Client: The target is a head-tail adaptor protein from Thermomonosporaceae: MLGPHTVTVRRPAGRDGWGNTVAGAAETPVPGCFWQPVSTDEQLNAADTVTVVARVFMPPAADVKATDRIRFEGRDYAIEGRPELHHTPAGPHHYEVNLKEIEG

My starting design is an 84-residue minibinder: SNDNTLTFLGTRNVTIDGKDYTVKIYRWRGRFEVKLYPDDGSEKSLEIVASKQLSDNVFEAYLIDRKTYDFTPVTFEVDVSDLN

Where does it sit?

Consultant: It lies across the target's strands, covering Phe34 to Pro37, Arg55 and Phe57, with Glu73, Arg75 and Tyr77 at one edge and His86, His93 and Glu96 at another. All structures and binding outcomes here are computed predictions, not measurements. Each candidate is compared with the baseline, the best design so far.

Client: Binder loop residue Arg29 pairs with target Glu73, hydrogen-bonds to Tyr77 and rests against Arg75. Val49, in strand 4, packs on target Phe34 and Phe57. Would ordering Arg29 to Lys with Val49 to Phe give me a better binder?

Consultant: No, a far worse one is predicted, with no reliable binding pose. Lysine may lose arginine's hydrogen-bonding reach, or phenylalanine may crowd the target's rings; this candidate cannot separate the two.

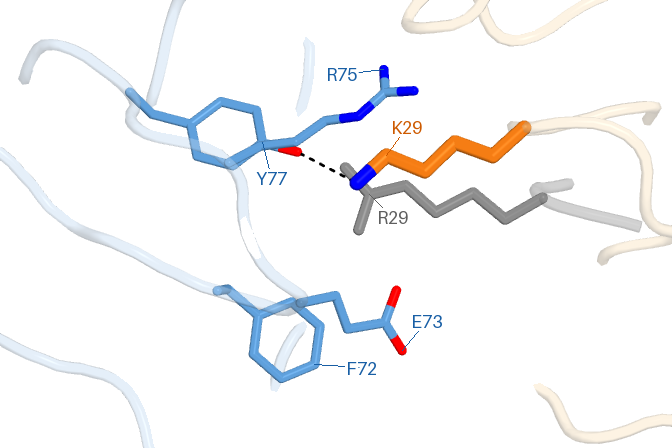
Arg29 to Lys near target Glu73, Arg75 and Tyr77, with the old side chain gray, the new one orange and target residues blue. The close-ups each come from a single predicted structure, whose polar contacts are dashed; a bond that most other predictions lack is treated as absent in the text.

Client: Binder Pro73, in strand 6, has no steady target contact. Does Pro73 to Lys bind less or more avidly?

Consultant: More avidly, by prediction, so it joins the baseline. Lysine makes no steady contact either, though binder Phe71 shifts from target Leu2 to Met1. Replacing proline restores a backbone NH, which may regularize the strand.

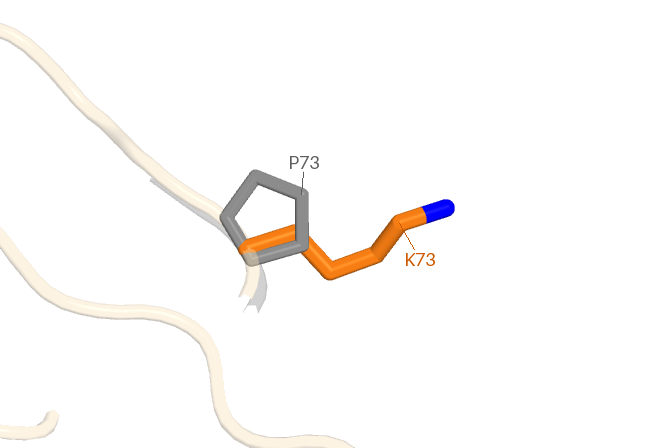
Pro73 to Lys, with no target residue close enough to draw.

Client: Binder loop residue Thr5 also lacks steady contact. Rank Thr5 to Lys against the baseline.

Consultant: They look equivalent in the model, so Thr5 stays. Lysine finds no partner, and the small contact losses nearby seem to cost little.

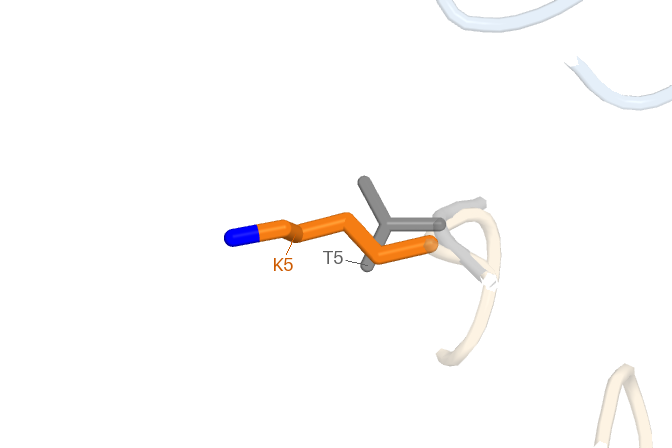
Thr5 to Lys, with no target residue within drawing range.

Client: Binder loop residue Leu6 lies on target Pro37, Val38 and Ser39. Does Leu6 to Pro, with Arg29 to His at the Glu73 contact, make the binder stick better?

Consultant: No, predicted binding worsens. Proline keeps the packing and adds a backbone hydrogen bond to target Thr40, but histidine retains only a hydrogen bond to Glu73. Losing arginine's network is a plausible cause, though proline may contribute.

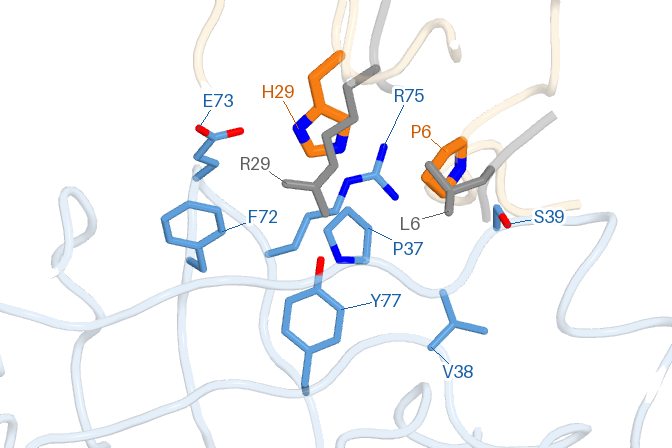
Leu6 to Pro and Arg29 to His, near target Pro37 to Ser39, Glu73, Arg75 and Tyr77.

Client: Binder loop residue Arg66 forms a salt bridge with target Glu96. Say what Arg66 to Met plus Arg29 to Lys does to the interaction.

Consultant: It loosens the modelled interaction greatly, leaving no dependable pose. Methionine cannot form that salt bridge. Lys29 is common to both candidates that lose their pose, which casts suspicion on it without isolating it.

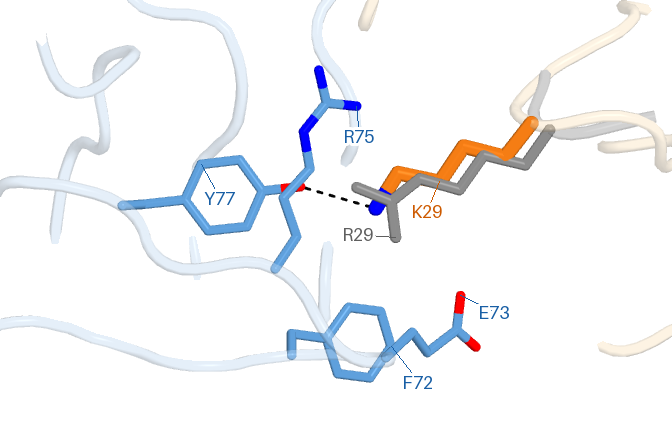
Arg29 to Lys beside target Phe72, Glu73, Arg75 and Tyr77.

Client: Binder Lys35, in strand 3, hydrogen-bonds to the backbone of target Pro37 and both packs and pairs with Glu42. Would Lys35 to Phe be a better order?

Consultant: No, it is predicted to bind worse. The ring only grazes Pro37 and has neither a charge nor a hydrogen-bond donor, which probably explains the loss.

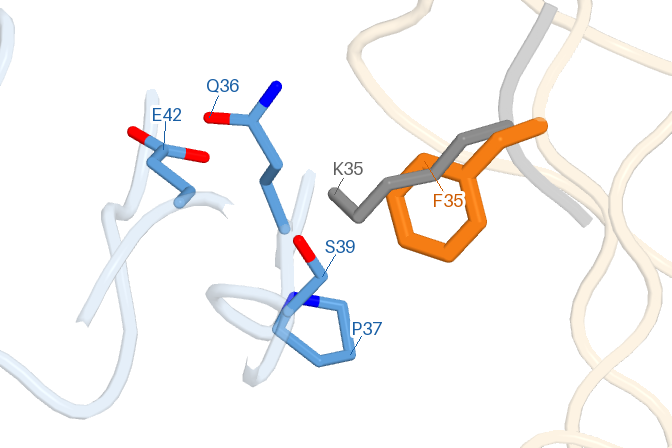
Lys35 to Phe among target Gln36, Pro37, Ser39 and Glu42.

Client: Binder Tyr37, on the same strand, just brushes target Glu42. Is Tyr37 to His more or less avid?

Consultant: Less avid, in the prediction. Histidine makes no steady contact, and binder Asn4 leaves target Val53. Such small changes do not readily explain the result.

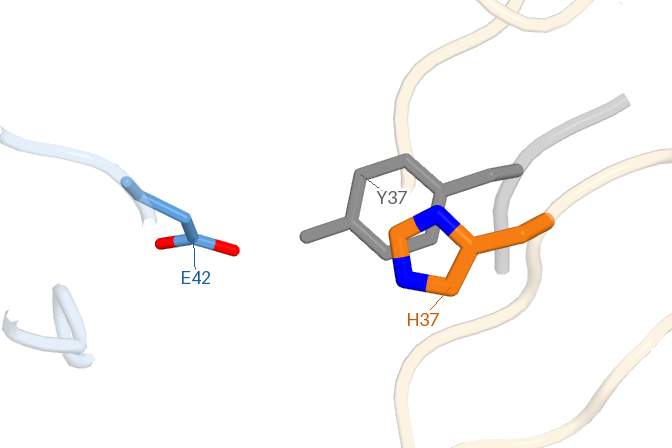
Tyr37 to His near target Glu42.

Client: Binder Ile64, in strand 5, skims target His94, while Phe71, in strand 6, packs on Met1, Phe34 and His93. Rank Ile64 to Gln with Phe71 to Asp against the baseline.

Consultant: The baseline is expected to bind more strongly. Glutamine makes only glancing contacts, and aspartate keeps just Phe34. Both bring polar groups to a largely nonpolar patch, where shedding water is probably costly.

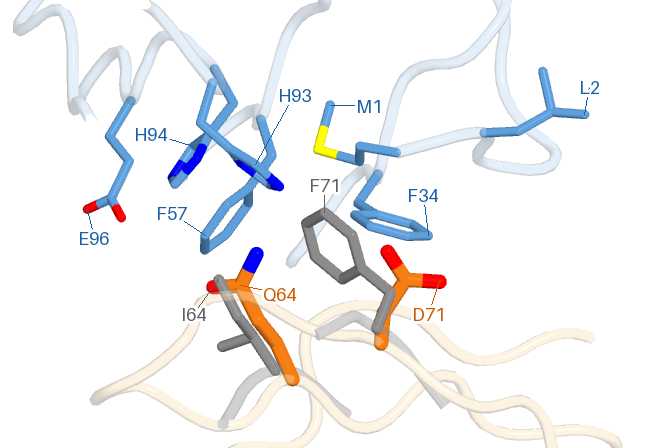
Phe71 to Asp and Ile64 to Gln, near target Met1, Phe34, Phe57, His93 and His94.

Client: Does Lys35 to Arg, at the contact with target Pro37 and Glu42, improve binding?

Consultant: No, computed binding is worse. Arginine keeps the hydrogen bond and salt bridge but loses the packing on Glu42. Charge alone appears insufficient; lysine's slimmer tip may fit better.

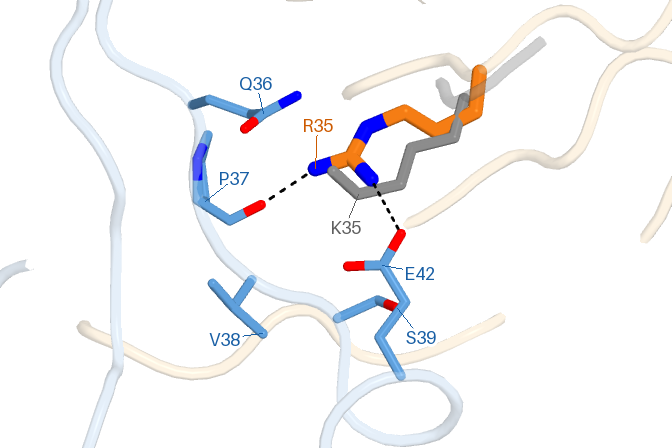
Lys35 to Arg beside target Gln36 to Ser39 and Glu42.

Client: What does Val49 to Tyr do, where valine meets target Phe34 and Phe57?

Consultant: It sharply loosens the predicted interaction. Packing on both rings disappears, and the residue's only contact is a backbone hydrogen bond to target Gln36. A large, rigid ring probably does not fit, which may also apply to the earlier phenylalanine.

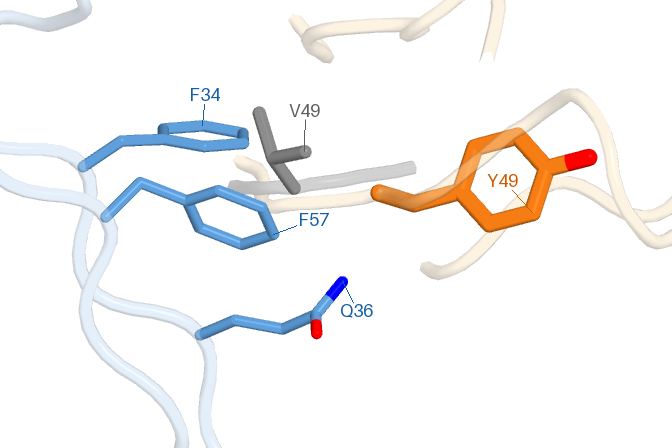
Val49 to Tyr near target Phe34, Gln36 and Phe57.

Client: Binder Glu33, in strand 3, lightly touches target Pro37, which Lys35 also contacts. Would ordering Glu33 to Gln with Lys35 to Asn give a better binder?

Consultant: No, a worse one, according to the model. Glutamine keeps the light touch, while asparagine loses the hydrogen bond and salt bridge. That fits the other Lys35 substitutions, though Gln33 may share responsibility.

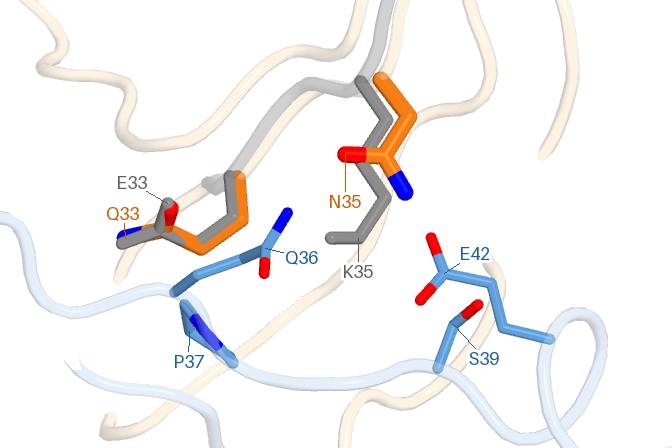
Lys35 to Asn and Glu33 to Gln, near target Gln36, Pro37, Ser39 and Glu42.

Client: Binder Tyr62, in strand 5, rests on target Pro4 and Phe34. Does Tyr62 to Lys bind less or more avidly?

Consultant: Far less avidly, by prediction. Lysine merely brushes target Leu2 and Gly3, and binder Val49 and Lys35 each lose a contact too. The flat ring seems to help seat the wider interface.

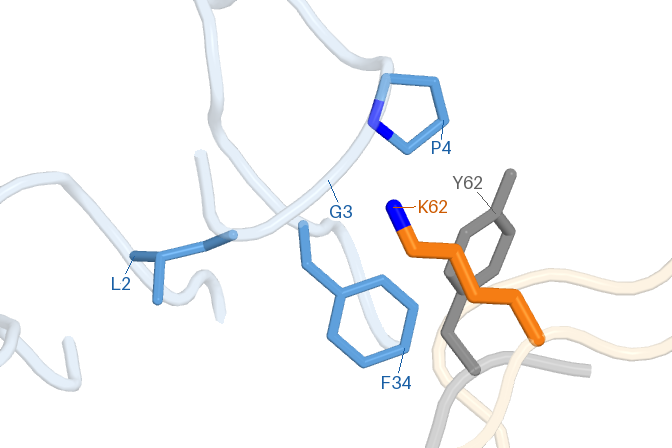
Tyr62 to Lys near target Leu2, Gly3, Pro4 and Phe34.

Client: Binder Lys24, in strand 2, pairs with target Asp41. Which binds more strongly, Lys24 to Asp or the baseline?

Consultant: Neither; they are predicted to be equivalent, so Lys24 stays. The salt bridge vanishes, suggesting it contributes little, as is common when water can reach a charge pair.

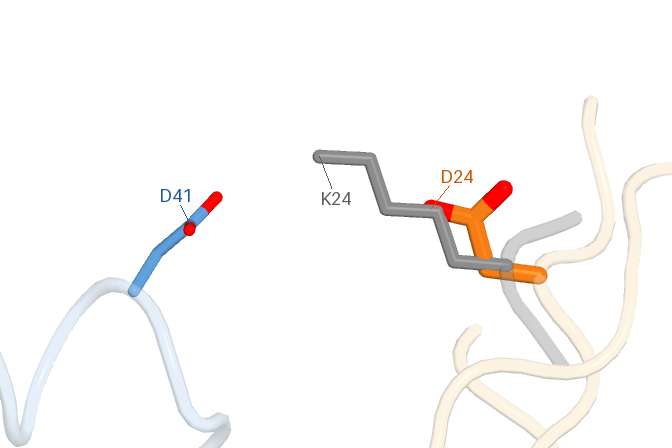
Lys24 to Asp near target Asp41.

Client: Binder Val49 and Phe71 both touch target Phe34. Does Val49 to Arg with Phe71 to Ile make the binder stick better?

Consultant: No, modelled binding worsens. Arginine still packs on Phe34 and Phe57, perhaps through its flexible stem. Isoleucine trades Met1, Phe34 and His93 for Leu2, and binder Arg66 loses its salt bridge. Either the added charge or the missing ring could be responsible.

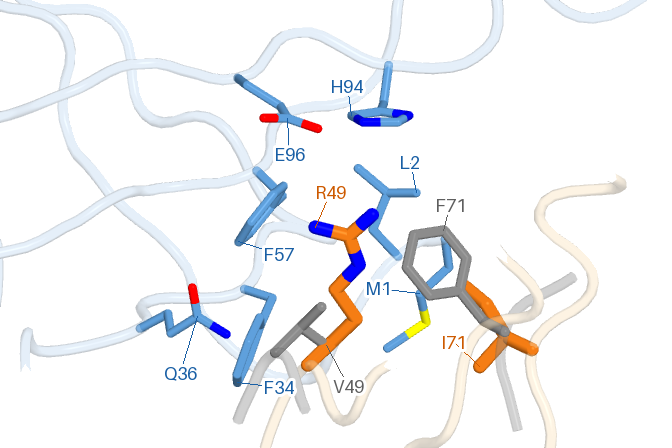
Val49 to Arg and Phe71 to Ile, near target Met1, Leu2, Phe34, Phe57 and Glu96.

Client: Binder Lys52, in strand 4, has no steady contact. Tyr69, in strand 6, packs on target His86, Thr88, His93 and His94, hydrogen-bonding to His86 and, through its backbone, to His93. Say what Lys52 to Ile with Tyr69 to Met does.

Consultant: It tightens the predicted interaction, and both enter the baseline. Isoleucine gains packing on target Pro4. Methionine gives up His94 and the His86 hydrogen bond but keeps the rest. The added nonpolar contact may help, though neither substitution is tested alone.

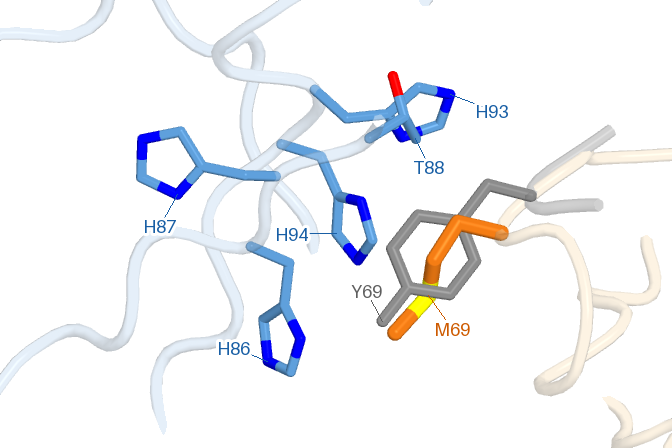
Tyr69 to Met beside target His86, Thr88, His93 and His94.

Client: Binder loop residue Asp3 packs and pairs with target Arg75, and Ile64 skims His94 and Glu96. Would ordering Asp3 to Ile with Ile64 to Leu give a better binder?

Consultant: Yes, a better one is predicted, and both are carried forward. Ile3 packs on Arg75 without the salt bridge, and Leu64 also grazes Phe57. Binder Asn2 gains a hydrogen bond to target Glu101, and Arg29 bonds to the backbone of Phe72 and Glu73. That edge may settle more snugly, but the credit cannot be divided.

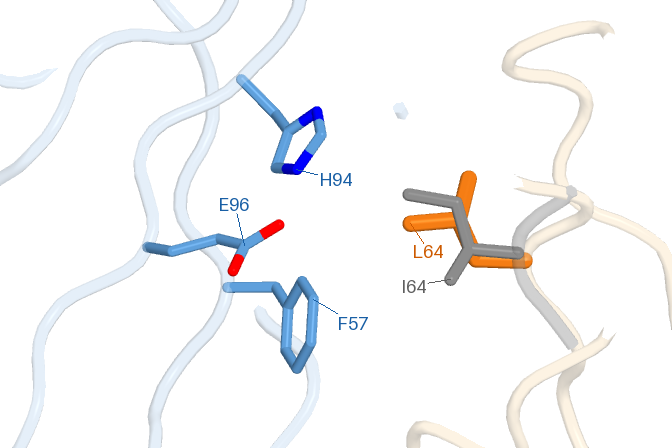
Ile64 to Leu near target Phe57, His94 and Glu96.

Client: Is Leu6 to Arg more or less avid, where leucine covers target Pro37, Val38 and Ser39?

Consultant: Much less avid, in the model. Arginine hydrogen-bonds to Ser39 but leaves Val38, and the bonds just gained by Asn2 and Arg29 disappear. A long, charged side chain probably displaces this loop.

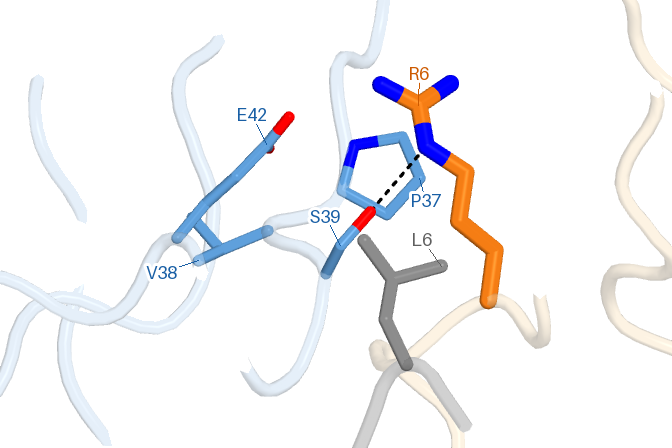
Leu6 to Arg near target Pro37, Val38, Ser39 and Glu42.

Client: Which design is best overall?

Consultant: The one combining Pro73 to Lys, Lys52 to Ile, Tyr69 to Met, Asp3 to Ile and Ile64 to Leu. It is predicted to bind far better than the start, with a confidently modelled interface: SNINTLTFLGTRNVTIDGKDYTVKIYRWRGRFEVKLYPDDGSEKSLEIVASIQLSDNVFEAYLLDRKTMDFTKVTFEVDVSDLN

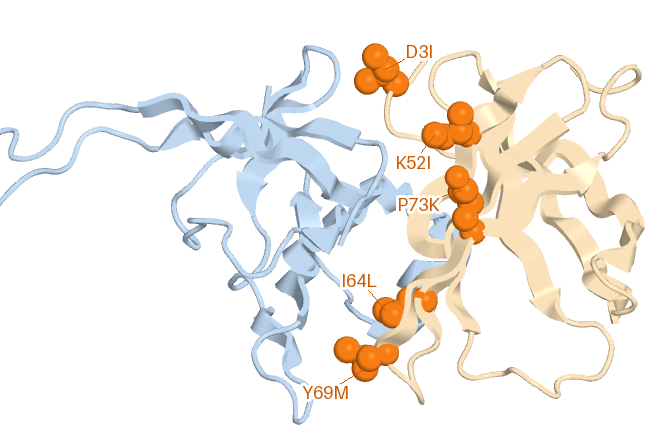
The final complex, with the target pale blue, the binder pale orange and the changed side chains as orange spheres.

Client: What does this target want from a binder?

Consultant: The predictions favor nonpolar cover over target Pro4, Phe34 and Phe57: a compact valine at binder position 49, a ring at 62 and, less certainly, a ring at 71. They favor leucine at 6 against target Pro37 to Ser39, lysine specifically at 35 for Pro37 and Glu42, and probably arginine at 29 for Glu73 and Tyr77.

Away from the contacts, lysine is preferred to proline at binder position 73, and tyrosine to histidine at 37. Nonpolar residues at 3, 52, 64 and 69 are favored in the pairs tried, while the salt bridges from 3 and 24 appear dispensable. The predictions argue against large rings at 49, any replacement tried for Lys35, and charges at 6, 62 or, tentatively, 71.